Engineer: The surface our nanobody covers is a helical stretch of a DUF721 domain-containing protein from Gammaproteobacteria, with serines and a threonine at one end and a phenylalanine among charged residues at the other.

The target sequence is: MPSPKPKNIDNLSVNAEGSLKYIFDNLSKIRQLDHIVKEKLHTNLGQHCRVINFRDNIIVIAAESSSWATRLKFESSELLSNLRSDGFPSLVSIKIVVSETSNNSKT

The starting binder is: DVQLVESGGGSVQAGGSLRLSCAASGRGIVLQLAAWFRQAPGKEREFVVAIDAGNGVASYADSVKGRFTISVDNAKDTVYLQMNSLKPEDTAVYYCAAGISYYGSDVPTKYWGLGTQVTVSS

Predicted complex (target, then binder):
């Protein structure tokens, strides 16, 4: 079952509630996309990555470290293709950043 | 068109070393990413290591960390896997994988080698 086709904003929902839901849903959309991405990645890799932004048909994924970014880069062309096939045909690219989370940093 | 040619597999006793090579050939190619996977009989193919050929950052599976080293010779478009302190559980077919683009293109295509057998006897 194909997902609804993502297009420009005016095609996301044609119902009157769609416009209000779209504004409210931006954070929800990022969470939904993060879930989908984690389903398509190997579990071990997905646990060390998260979607942090989706804008202009570019997905931004943060990896926990530069090593995890390297592994994500290796997977990213297949991920992009899979996402395009599964409801996101207008995706332009995946941008990978390293999150400097040194967890509870010492700044 | 791009071809990946693997070499360096073979048999070795536990504790020994082997070096695998994977040469990418084709006109106007840029090796952007490289990886090794392995598959033992009756098991799923598992990740071993990946490297970003541009910045040299590698990611190793825990089972091989400290024993295996990946490197890239960009002048030869060749990926190497140095395998030291080999164990019988390292016995598998090793597959090279690479993300390769043409110059003037930003998007790599993933290619796979045919695999090379590594056998470690106790």
């Amino acid at each position: 079952m194909p997902s609804p086709k993502p297009k420009n904003i005016d095609n996301l929902s044609v119902n009157a509630e769609g416009s209000l839901k779209y504004i409210f849903d931006n954070l929800s959309k990022i969470r939904q996309l993060d879930h989908i991405v984690k389903e398509k990645l190997h579990t071990n890799l997905g646990q060390h990555c998260r979607v942090i932004n989706f804008r202009d048909n570019i997905i931004v994924i943060a990896a926990e470290s530069s090593s995890w970014a390297t592994r994500l880069k290796f997977e990213s062309s297949e991920l992009l293709s899979n996402l395009r096939s599964d409801g996101f045909p207008s995706l332009v690219s995946i941008k990978i950043v390293v999150s400097e989370t040194s967890n509870n940093s010492k700044t | 068109d791009v071809q990946l040619v693997e070499s360096g597999g073979g048999s070795v006793q536990a504790g020994g070393s082997l070096r695998l090579s994977c040469a990418a050939s084709g006109r106007g190619i840029v090796l952007q990413l490289a990886a090794w996977f392995r598959q033992a009989p009756g098991k799923e193919r598992e990740f071993v290591v990946a490297i970003d050929a541009g910045n040299g950052v590698a990611s190793y599976a825990d089972s091989v960390k400290g024993r295996f080293t990946i490197s890239v010779d960009n002048a030869k478009d060749t990926v190497y896997l140095q395998m030291n302190s080999l164990k019988p559980e390292d016995t598998a077919v090793y597959y090279c994988a690479a993300g390769i683009s043409y110059y003037g293109s930003d998007v790599p295509t993933k290619y796979w080698g045919l695999g090379t057998q590594v056998t470690v006897s106790s």

Analyst: That stretch runs from target S66 to E78. All structures and binding effects here are computed predictions, not laboratory measurements. Each round is compared with the baseline, the best design up to that point.

Engineer: Binder D52, in CDR2, forms a salt bridge with target K73. What does D52S do?

Analyst: It is expected to reduce affinity, and no reliable binding pose emerges. Serine removes the negative charge, which probably costs the attraction to that lysine.

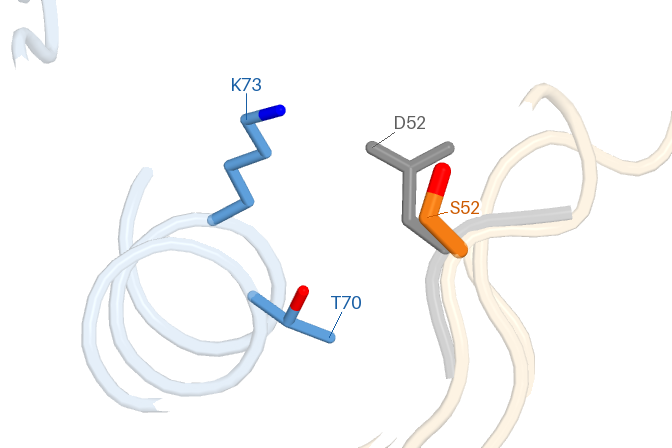
D52S overlaid on the baseline pose near target T70 and K73, with the old side chain gray, the new one orange and target residues blue. Each close-up shows one of several predicted models, with close polar atoms joined by dashes; the text follows the consensus of the predictions, so the two can differ.

Engineer: And D52E, with another acid in place of the aspartate that pairs with target K73?

Analyst: It underperforms in silico, with its placement uncertain. Charge alone seems insufficient; glutamate's extra carbon may misplace the carboxylate. D52 stays.

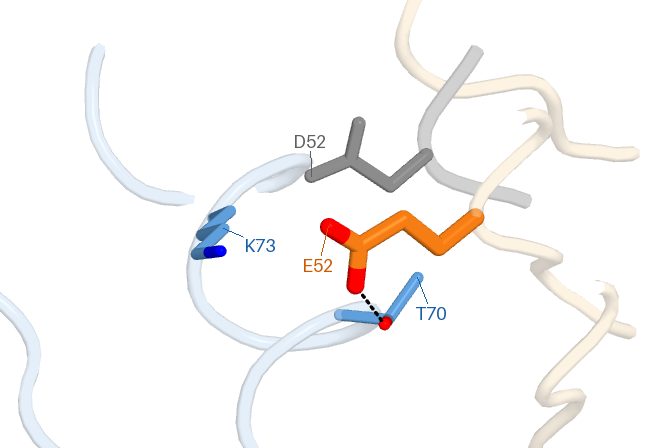
D52E beside target T70 and K73.

Engineer: What about V57H with A98W? In CDR2, V57 rests on target S66 and S67 and makes a backbone hydrogen bond to target T70. In CDR3, A98 grazes target F74.

Analyst: The pair is computed to be unfavorable and is dropped. It has no dependable pose. Either ring could crowd the interface, but their effects cannot be separated.

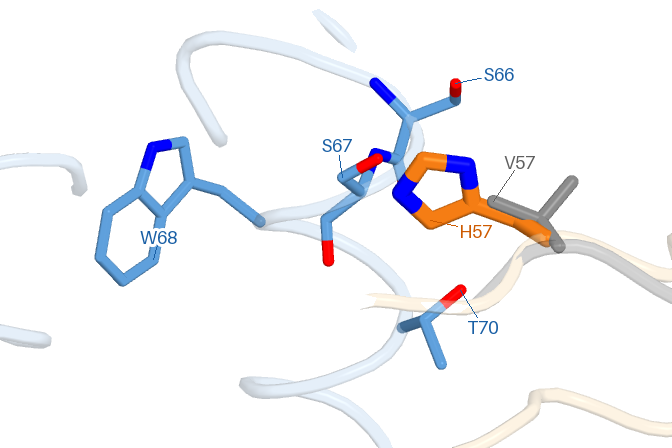
V57H overlaid on the baseline pose near target S66, S67, W68 and T70.

Engineer: Take A98S alone, where the alanine just reaches target F74.

Analyst: Predicted binding is about the same, so the baseline stands. Serine also only brushes the ring, suggesting that a small addition is tolerated here.

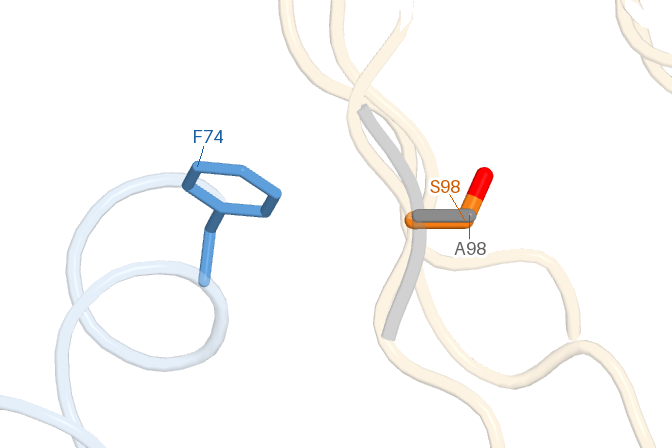
A98S near target F74.

Engineer: How do N55S and S59W fare together in CDR2? N55 has no lasting target contact, while S59 lies against target R71.

Analyst: They are predicted to diminish binding, and neither is kept. The pose is unresolved. Tryptophan may be too bulky for the serine's place, though N55S could contribute.

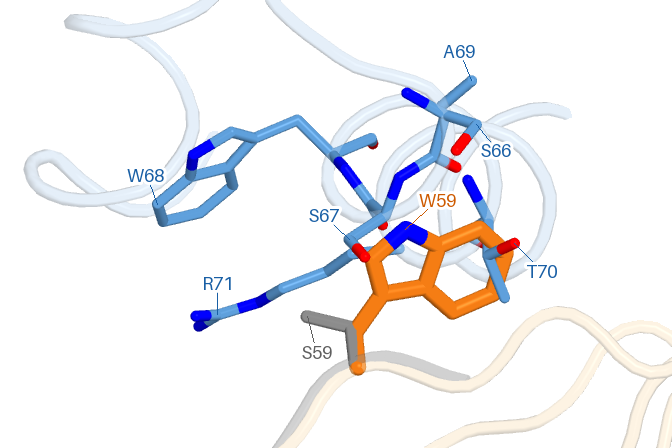
S59W overlaid on the baseline pose near target S66 through R71.

Engineer: K110 in CDR3 leans on target F74 and forms a salt bridge with target E78. What happens with K110G?

Analyst: That mutation is expected to reduce affinity, leaving no convincing pose. Glycine offers neither a hydrocarbon stem for the ring nor a charge for the glutamate, which probably explains the loss. Lysine stays.

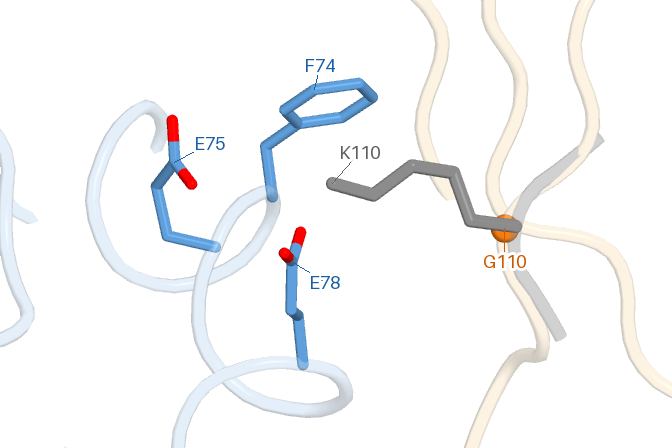
K110G overlaid on the baseline pose near target F74, E75 and E78.

Engineer: A97, also in CDR3, sits against target F74. What about A97N?

Analyst: It comes out level in silico and is not adopted. Asparagine still meets the ring, while binder K110 loses its salt bridge to target E78. The contacts do not explain why that carries no net cost.

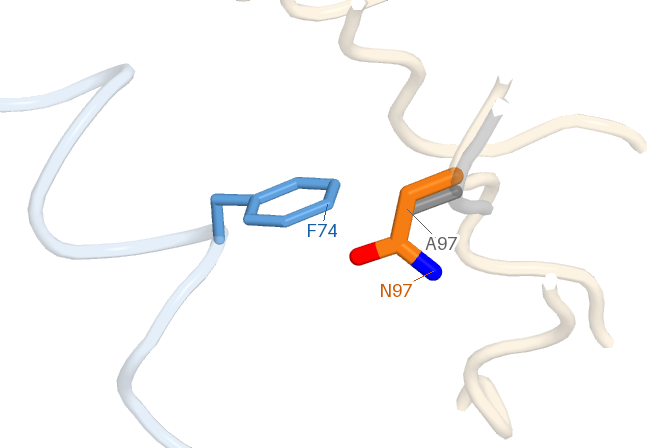
A97N beside target F74.

Engineer: What does D106S do, at a CDR3 position with no persistent target contact?

Analyst: Expected affinity hardly moves, so D106 remains. The serine makes no steady contact either. Binder S59 gains a hydrogen bond to the backbone of target S67, apparently with little net effect.

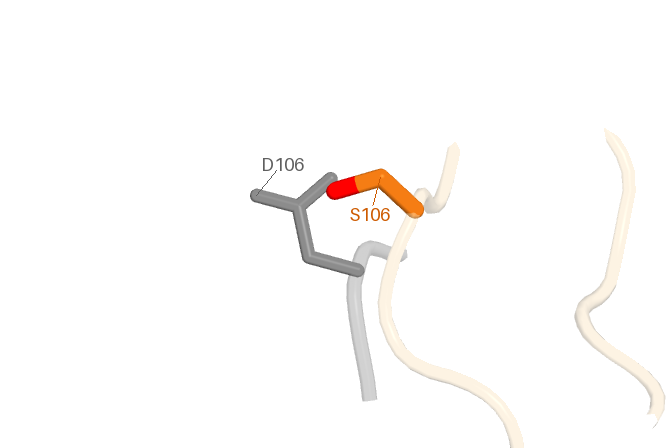
D106S, with no target residue close enough to be drawn.

Engineer: Consider A58K with K110T. A58, in CDR2, has a backbone hydrogen bond to target S67, and K110 engages target F74 and E78.

Analyst: The combination underperforms in silico and is set aside, with no trustworthy pose. Losing the lysine at 110 is a plausible cause, given K110G, but A58K may share the blame.

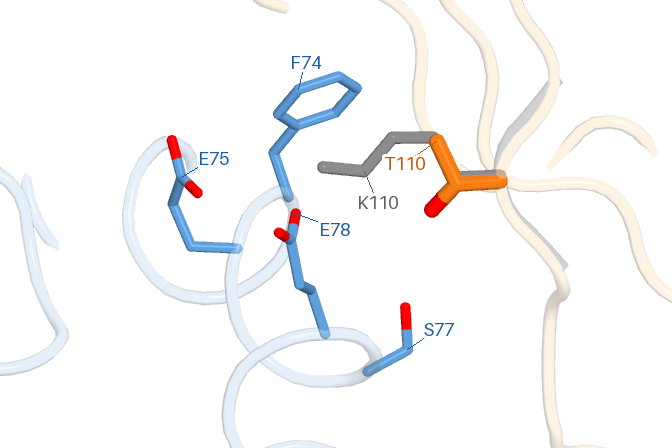
K110T overlaid on the baseline pose near target F74, E75, S77 and E78.

Engineer: Back at the binder's A97, against target F74, how does A97S fare?

Analyst: It is predicted to boost binding and becomes the baseline. Serine keeps the ring contact. Its small hydroxyl may suit the local space, though no new interaction accounts for the gain.

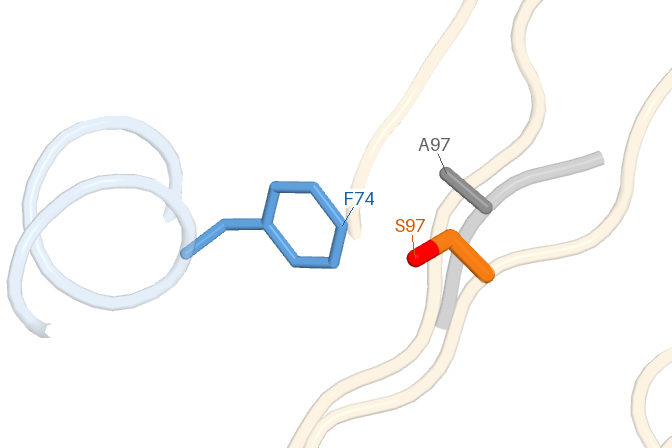
A97S beside target F74.

Engineer: And S97L, replacing that serine on target F74 with leucine?

Analyst: It is computed to be strongly unfavorable, so serine stays. No reliable pose is found. Since asparagine is tolerated, size alone seems an incomplete explanation; leucine's bulkier, nonpolar fork may fit poorly where a flat amide can lie.

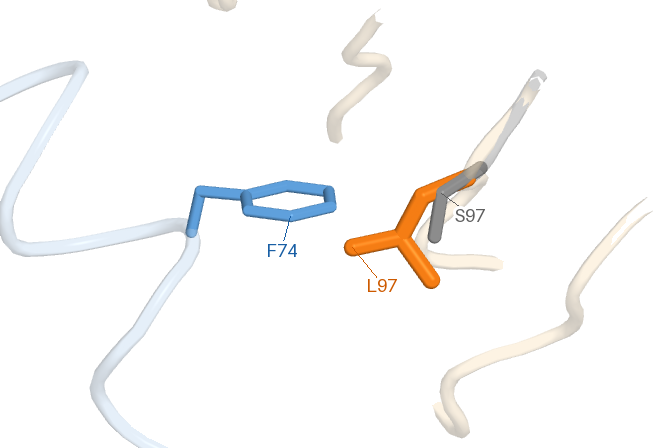
S97L overlaid on the baseline pose near target F74.

Engineer: Binder V57 now touches target S66 and retains its backbone hydrogen bond to target T70. What about V57I?

Analyst: Predicted binding is essentially unchanged, and valine is retained. Isoleucine makes the same contacts, so its extra carbon seems to add nothing useful.

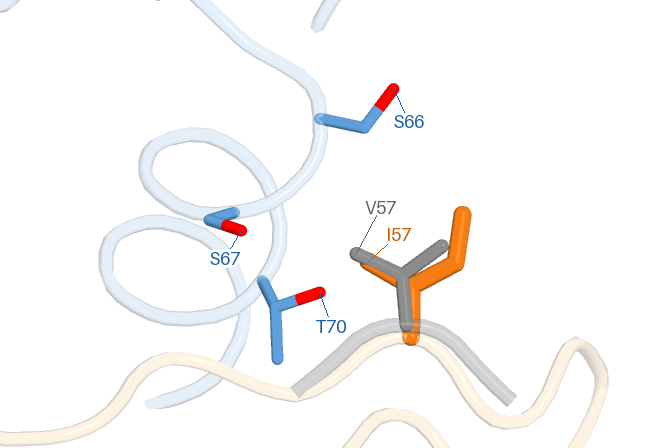
V57I near target S66, S67 and T70.

Engineer: I51, in CDR2, only skims target T70. What does I51L do?

Analyst: It outperforms the baseline in silico and is carried forward. Leucine's contact is just as faint, but binder S59 gains a hydrogen bond to target S67. Moving the side chain's branch point may help indirectly by resettling the loop.

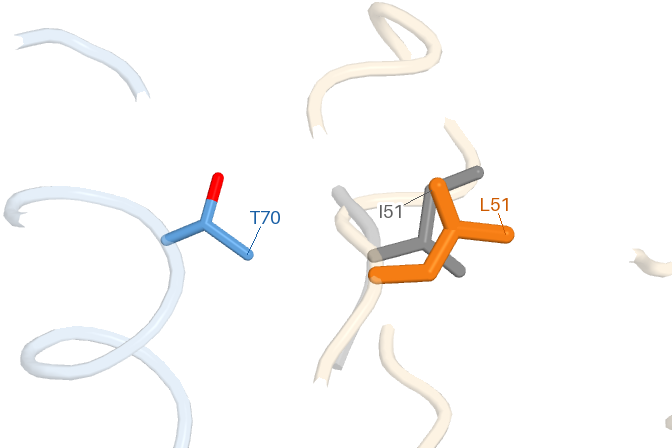
I51L near target T70.

Engineer: G99, in CDR3, has no stable contact with the target. How about G99V?

Analyst: This is expected to enhance affinity and joins the baseline. Valine now presses against target F74. It likely buries more of the hydrophobic ring, and may also stiffen the loop.

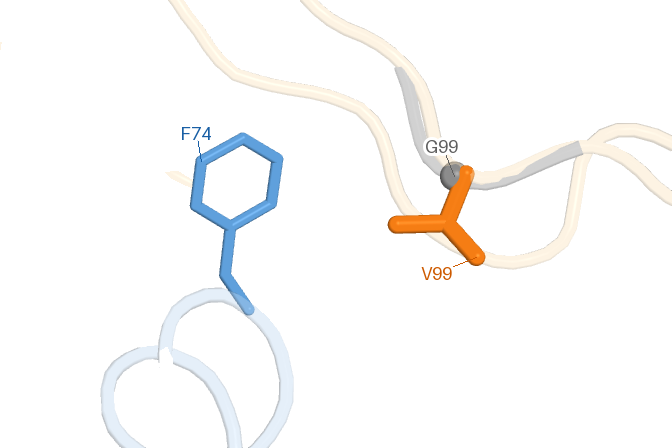
G99V beside target F74.

Engineer: What about S59M with S97E? Binder S59 touches and hydrogen-bonds to target S67, while binder S97 contacts target F74.

Analyst: Together they are predicted to diminish binding sharply, and both are discarded. The pose is uncertain. Methionine lacks serine's hydroxyl, and glutamate may bury a charge beside the ring. Either could hurt, and this round isolates neither.

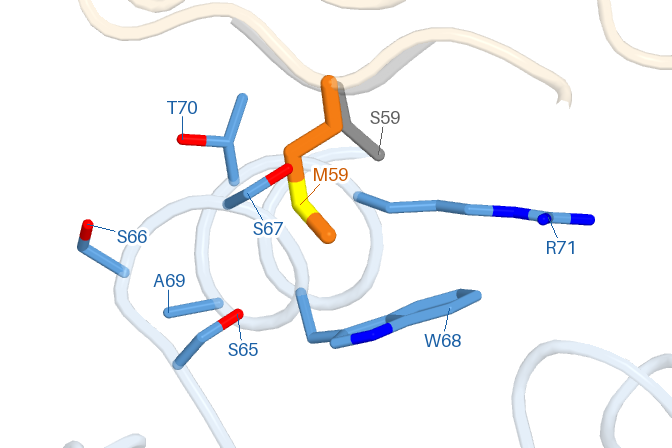
S59M overlaid on the baseline pose near target S65 through R71.

Engineer: How do L33V and P108K fare together? L33, in CDR1, lies against target K73 and F74. P108, in CDR3, has no consistent contact.

Analyst: The pair is computed to be favorable, and both enter the baseline. V33 keeps both contacts, and K108 grazes target S77. Binder S59 now also rests on target R71, and binder K110 on target E78. The binder may seat more closely, but neither mutation can be credited alone.

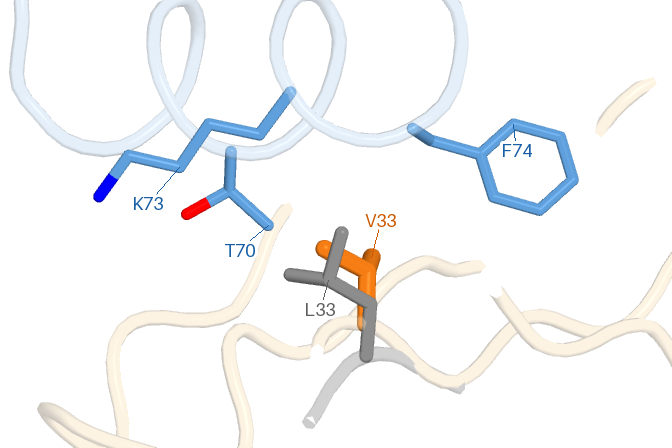
L33V near target T70, K73 and F74.

Engineer: A50, in CDR2, makes marginal contact with target T70. What happens with A50L?

Analyst: It underperforms by a wide margin in silico, so alanine stays. Leucine reaches target R71 and F74, but binder F47 loses target R71, binder V57 loses its backbone hydrogen bond to target T70, and binder S59 no longer rests on target S67. The larger side chain seems to wedge its neighbors away.

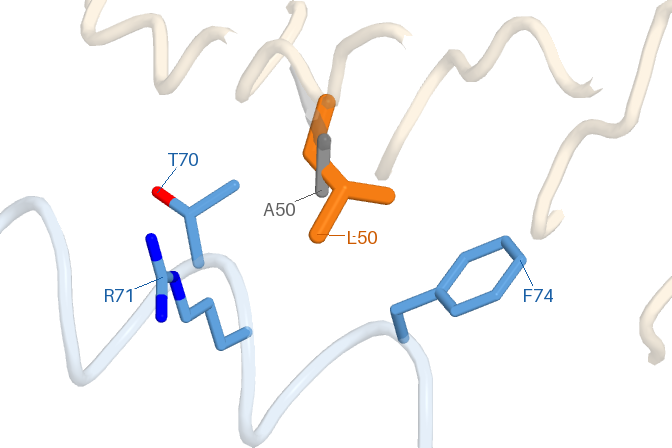
A50L among target T70, R71 and F74.

Engineer: Binder D52 now sits against target T70 as well as pairing with target K73. What does D52Q do?

Analyst: It is expected to reduce affinity greatly and is not kept. No credible pose emerges. Glutamine is both neutral and longer; taken with serine and glutamate, it suggests that charge and reach both matter.

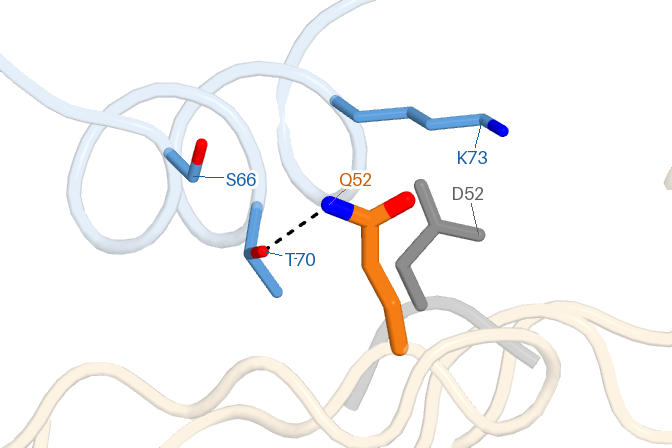
D52Q overlaid on the baseline pose near target S66, T70 and K73.

Engineer: Which design is best overall?

Analyst: The one carrying L33V, I51L, A97S, G99V and P108K. It far outperforms the start in silico, with moderate confidence in its predicted interface.

Its sequence is: DVQLVESGGGSVQAGGSLRLSCAASGRGIVLQVAAWFRQAPGKEREFVVALDAGNGVASYADSVKGRFTISVDNAKDTVYLQMNSLKPEDTAVYYCSAVISYYGSDVKTKYWGLGTQVTVSS

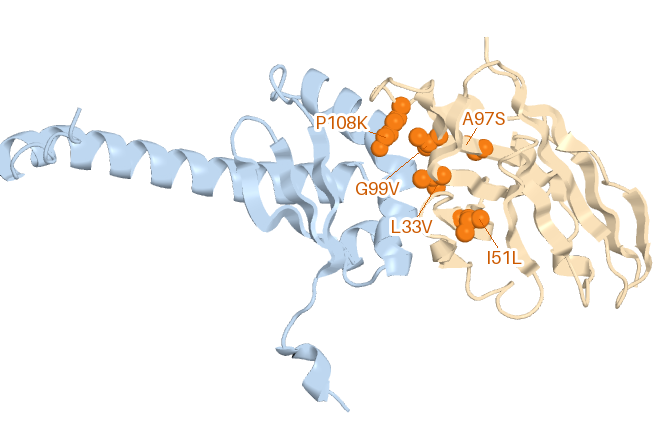
The whole final complex, with the target pale blue, the binder pale orange and side chains that differ from the start as orange spheres.

Engineer: So what does this target want from a binder?

Analyst: The predictions favor a close-fitting enclosure for target F74, formed by binder V33, A35, S97 and V99, the framework aromatics F37 and W112, and the stem of K110. They prefer small, polar serine at 97 and hydrophobic valine over glycine at 99.

They also favor matched charges: a short acid at binder 52 for target K73, and lysine at binder 110, which in the final design forms salt bridges with target E75 and E78 and a hydrogen bond to the backbone of target F74.

Along target S66 to R71, the favored arrangement keeps the backbone hydrogen bonds of binder V57 and A58, with S59 and framework F47 against the helix and leucine at 51. The predictions argue against leucine at 50 or 97, replacing D52, or stripping K110 of its side chain. Bulky residues at 59 or 98 and an acid at 97 also look risky, though that evidence comes only from paired mutations.